Side-chain swaps in a nanobody against a Rhabditomorpha globin domain-containing protein

The target, a globin domain-containing protein from Rhabditomorpha, or possibly one domain of it: MSDDENEENFTQKVIDETCRLSEKQRDIIRRTFANMEKDGVKNGLKIFVRLFSEYPRYKLIWPQFRAIPDSSLMNAIELRRHASVYLKGLGKIIESMRNEEELGKQLARIAQAHIKWNVQRNHVIHMIEPVLEVVKETNGYQLDEETRVAWSVLYQVIANLIEVFRNRALHDH

The starting binder, a nanobody (VHH): QLQLVESGGGLVQAGGSMRLSCAASRNIRPYIMGWHRQAPGKQRELVAKIGYSRANYADSVKGRFTISRDNTKNTVYLQMNSLKVEDTAVYYCAASLLLGDEEYWGQGTQVTVSS

The site is mostly helical and has two parts. Target residues 3 to 19 supply the acidic Asp4, Glu7, Glu8 and Asp16 alongside the uncharged Phe10, Thr11, Gln12, Val14, Ile15 and Cys19. Target residues 98 to 108 supply Arg98 and Asn99 in a loop, then Glu100, Glu101, Lys105 and Ala108 in a helix. The binder meets this surface with its three variable loops, CDR1, CDR2 and CDR3. Numbering is sequential along each chain and follows no antibody scheme.

All structures and binding effects here are computed, and none has been tested by experiment. Each design is made from and compared with the reference, the best design so far, which at first is the starting nanobody.

The design L98S+L99M is predicted to bind far worse. In the reference, these CDR3 leucines span both parts of the site: binder Leu98 lies against target Ile15, Glu101 and Lys105, and binder Leu99 against target Phe10, Thr11, Val14, Lys105 and Ala108. The variant cannot be placed reliably on the target. A small polar serine and a flexible methionine probably fill this space less well, though their effects cannot be separated.

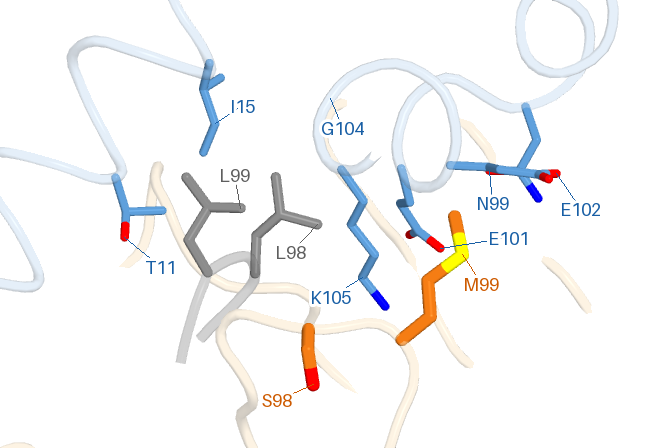
L98S+L99M laid onto the reference pose near target Thr11, Ile15, Glu101 and Lys105, with old side chains gray, new ones orange and target residues blue. The close-ups each come from a single predicted structure, whose polar contacts are dashed; the text goes by what most predictions agree on, which may be fewer bonds.

With R54N+Y104F, predicted affinity is about unchanged, and the reference stays. Binder Arg54 in CDR2 only grazes target Arg98, and the asparagine only grazes target Glu100. Binder Tyr104 in CDR3 has a marginal contact with target Asp4, which phenylalanine does not keep. Binder Leu99 also loses its packing against target Thr11. Both swapped positions seem peripheral in this setting.

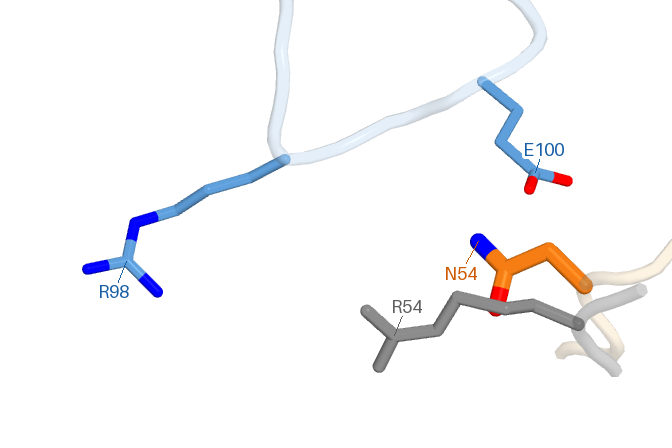
R54N with target Arg98 and Glu100.

G51H+L97N is expected to hurt binding greatly. Binder Gly51 in CDR2 scarcely reaches target Glu101, while binder Leu97 in CDR3 rests on target Glu7, Glu8 and Thr11. Even charged residues have hydrocarbon stems that a leucine can cover, and asparagine is less suited to that job. The histidine may also fit badly, but without a trustworthy model of the complex neither swap can be singled out.

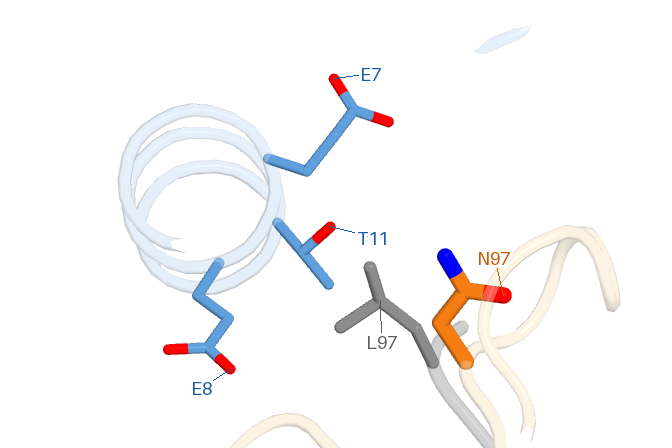
L97N laid onto the reference pose beside target Glu7, Glu8 and Thr11.

G51F+E102R is predicted to bind better. Where glycine offered no side chain, binder Phe51 packs against target Ile15, Glu100 and Glu101. In CDR3, binder Glu102 held a negative charge near target Asp4, whereas arginine lies against that aspartate and forms a salt bridge with it. Elsewhere, binder Arg54 gains a salt bridge to target Glu100, binder Ser53 loses a hydrogen bond to it, and binder Arg26 stops packing against target Glu8. Filling a gap and turning repulsion into attraction are both plausible causes. The pair is carried forward as the new reference.

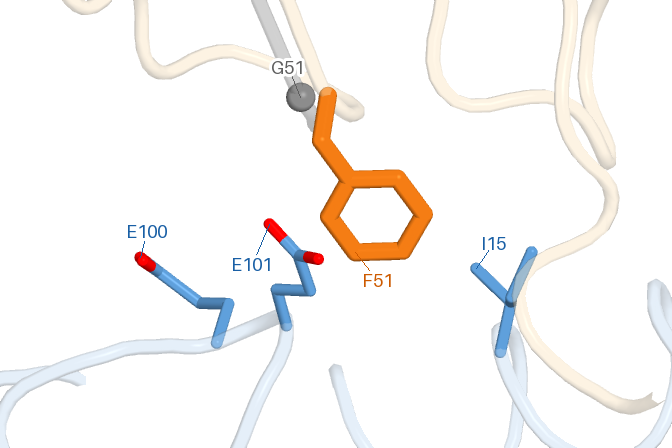
G51F among target Ile15, Glu100 and Glu101.

Predicted affinity falls sharply with Y31L+Y104Q. In the current reference, binder Tyr31 in CDR1 both packs against and hydrogen-bonds to target Glu8, and binder Tyr104 hydrogen-bonds to target Asp4. No dependable binding geometry emerges for the variant. Leucine has no hydroxyl and glutamine has a shorter reach than tyrosine, so either bond could be lost.

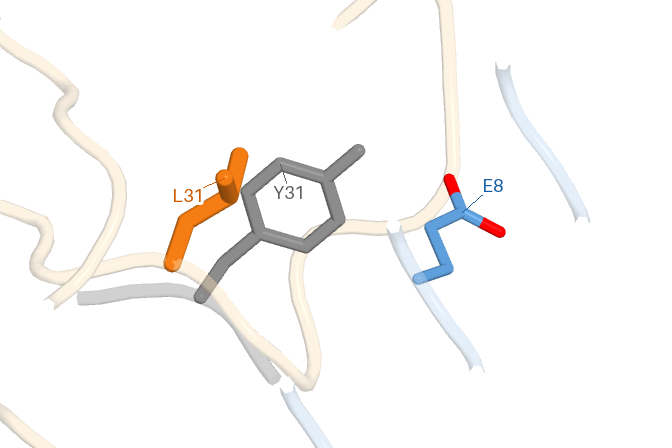
Y31L beside target Glu8.

P30A+F51K is a much poorer predicted binder. Binder Pro30 sits against target Glu8 and Thr11 and may stiffen CDR1, while binder Phe51 covers target Ile15, Glu100 and Glu101. Lysine might seem a good partner for those glutamates, but it lacks the ring's broad nonpolar face, and alanine could loosen the loop. These remain guesses, because the variant's placement is uncertain.

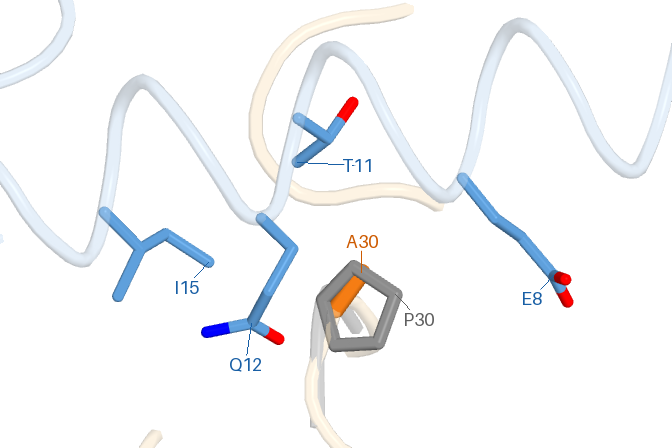
P30A with target Glu8, Thr11, Gln12 and Ile15.

R29W+Y31L is predicted to weaken binding severely. Binder Arg29, which lies along target Gln12, becomes a bulky neutral residue in an acidic neighborhood, and binder Tyr31 again loses the hydroxyl it offers to target Glu8. The modeled complex is too uncertain to show new contacts. Two large losses now share Y31L, which casts suspicion on that swap without isolating it.

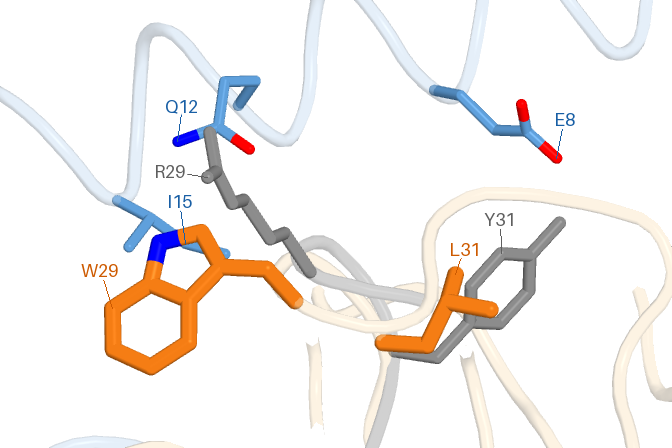
R29W+Y31L near target Glu8, Gln12 and Ile15.

With Y52E, predicted affinity rises. Binder Tyr52 in CDR2 originally covered target Ile15, Glu100 and Glu101, but in the reference binder Phe51 does that job and the tyrosine rests on target Cys19. The glutamate only brushes target Ile15 and Cys19, so the contacts do not explain the gain. Perhaps a second large ring is awkward beside the phenylalanine. Y52E joins the reference.

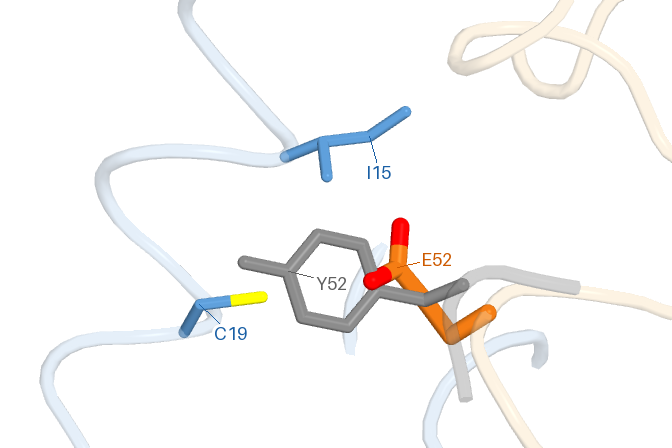
Y52E beside target Ile15 and Cys19.

N27D+K49T is predicted to bind far worse. Binder Asn27 in CDR1 hydrogen-bonds to target Gln12, and binder Lys49 in CDR2 forms a salt bridge with target Glu101. Neither replacement holds a lasting contact, and the bridge from binder Arg29 to target Asp16 also disappears. Each swap makes the binder more negative against an acidic site, which probably adds to the cost of the broken interactions.

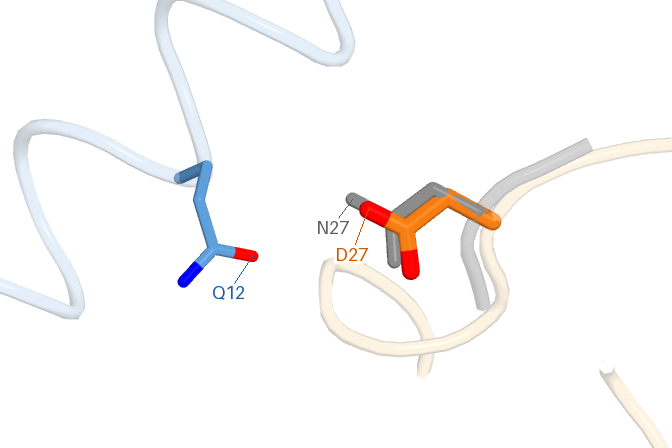
N27D next to target Gln12.

R54N+S96N is a better predicted binder. Binder Arg54 gives up a hydrogen bond to the backbone of target Arg98 and a salt bridge with target Glu100, and the asparagine bonds to the backbone of Glu100 instead. Its neighbors engage the same target residue, binder Glu52 by packing and binder Ser53 by hydrogen bonding, while binder Pro30 loses its packing against target Glu8. Binder position 96 in CDR3 has no persistent target contact before or after.

A closer CDR2 fit may be worth more than the salt bridge, although an indirect effect of S96N cannot be excluded. R54N was earlier part of a neutral pair, so the surrounding sequence or the partner swap appears to matter. Both swaps enter the reference.

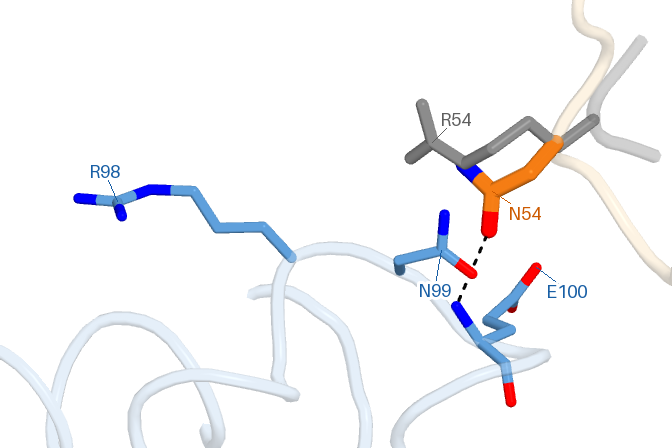
R54N with target Arg98, Asn99 and Glu100.

Y31A is expected to hurt binding badly. Alanine keeps neither the hydrogen bond nor the packing of binder Tyr31 with target Glu8. The changes spread: binder Arg29 no longer packs against target Gln12, nor binder Leu97 and Leu99 against target Thr11, although binder Leu98 picks up target Gly104. This single swap isolates the tyrosine and suggests that it helps seat both CDR1 and CDR3, consistent with the two designs containing Y31L.

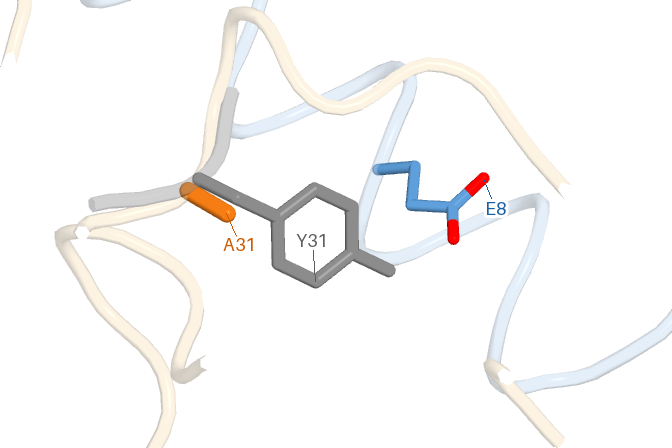
Y31A beside target Glu8.

S53H+Y104N is predicted to bind about as well as the reference and is not kept. Binder His53 preserves the serine's hydrogen bonding to target Glu100 and adds packing there, and binder Asn54 gains contact with target Asn99. On the other hand, binder position 104 loses its hydrogen bond to target Asp4, and binder Glu52 now has its charge close to that of target Glu100. The gains and losses may cancel, or each may be small.

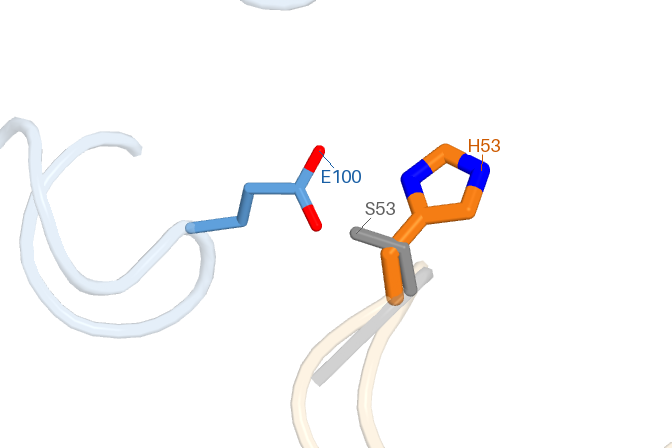
S53H next to target Glu100.

Predicted affinity falls steeply with R26K+I32E. In the reference, binder Arg26 forms a salt bridge with target Glu8, and binder Ile32 leans on target Glu101. The variant has no reliable bound arrangement. Lysine preserves the positive charge, whereas glutamate would put an acid against an acid, so I32E is the likelier cause on chemical grounds, though the pair cannot establish that.

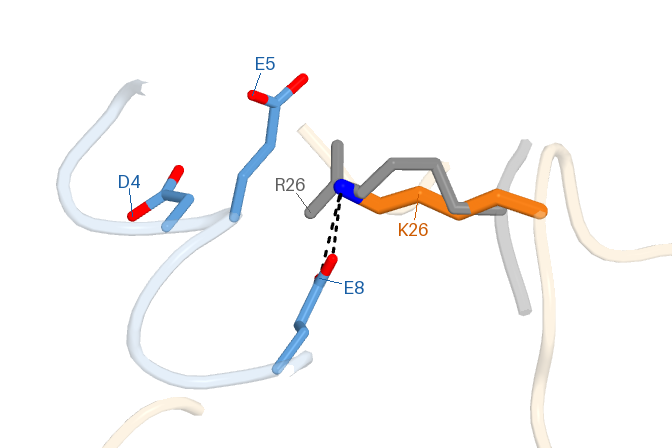
R26K near target Asp4, Glu5 and Glu8.

R102K leaves predicted binding essentially level, and the arginine stays. Binder Arg102 packs against target Asp4 and forms salt bridges with both Asp4 and Glu7. Lysine keeps the bridge to target Asp4 and lies against target Glu7. Positive charge therefore seems to matter more here than the shape of the group carrying it.

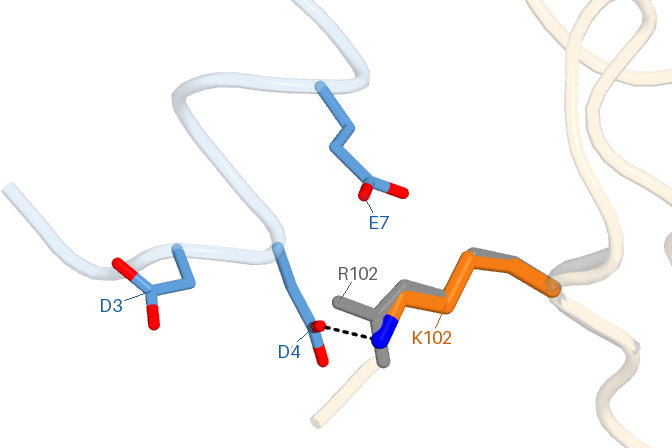
R102K with target Asp3, Asp4 and Glu7.

L99M alone is predicted to weaken binding. Like the leucine, binder Met99 touches target Phe10, Thr11, Val14 and Ala108, but it exchanges target Lys105 for Phe165. Binder Leu98 trades target Ile15 for Gly104, binder Arg29 loses its packing against target Gln12, and binder Pro30 regains target Glu8. Branched leucine probably fits this patch better than the longer, more flexible methionine. The loss is smaller than with L98S+L99M, hinting that L98S has its own cost, although the references differ.

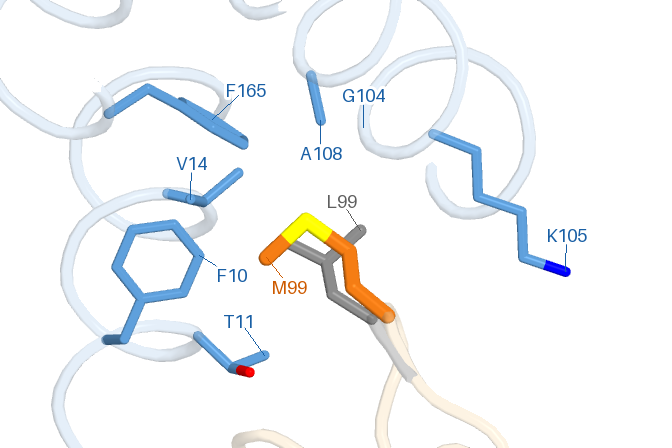
L99M among target Phe10, Thr11, Val14, Lys105, Ala108 and Phe165.

R26S is a poorer predicted binder. The salt bridge from binder Arg26 to target Glu8 gives way to a glancing contact. Serine is short and neutral, so the loss of reach and charge is the likely reason. The reference keeps its arginine.

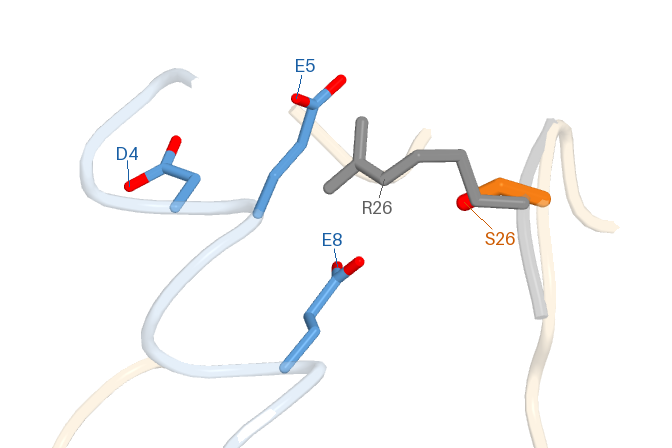
R26S near target Asp4, Glu5 and Glu8.

The best design overall is G51F+Y52E+R54N+S96N+E102R. It is predicted to bind far better than the start, and its interface is modeled with confidence.

Its sequence: QLQLVESGGGLVQAGGSMRLSCAASRNIRPYIMGWHRQAPGKQRELVAKIFESNANYADSVKGRFTISRDNTKNTVYLQMNSLKVEDTAVYYCAANLLLGDREYWGQGTQVTVSS

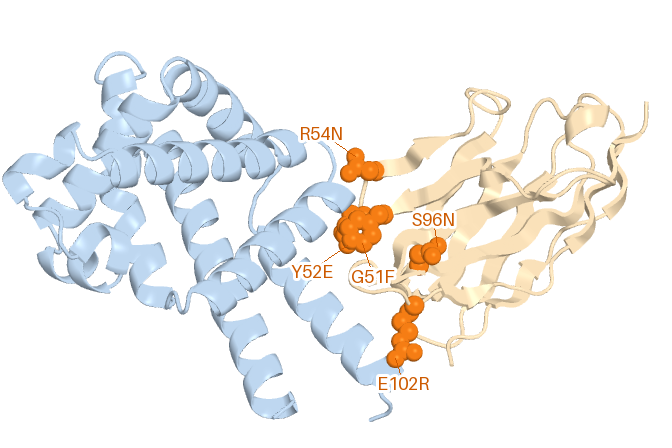
The whole final complex, with the target pale blue, the binder pale orange and the side chains that differ from the start shown as orange spheres.

For this target, the predictions favor a nonpolar center surrounded by partners for the acidic residues. Binder Leu97, Leu98 and Leu99 cover the surface around target Thr11, Val14 and Ile15, and Phe51 extends that cover toward target Glu100 and Glu101. Single swaps give the firmest support for leucine at binder position 99, and for tyrosine at 31 and arginine at 26, which both engage target Glu8. Binder position 102 suits either arginine or lysine opposite target Asp4. Binder Asn27, Arg29, Pro30, Ile32 and Lys49 look worth retaining, though the evidence for them, as for Phe51, Leu97 and Leu98, comes from paired swaps.

With Phe51 present, the models prefer glutamate to tyrosine at binder position 52 and favor asparagines at 54 and 96 as a pair, while 53 and 104 tolerate some change. They argue against shrinking binder Tyr31, making the CDR3 leucines polar, or removing the positive charges that face target Asp4, Glu8 and Glu101. Designs with new acids at binder positions 27 and 32 fare badly, unlike the one at 52, so each charge is best judged by the target residues it would actually face.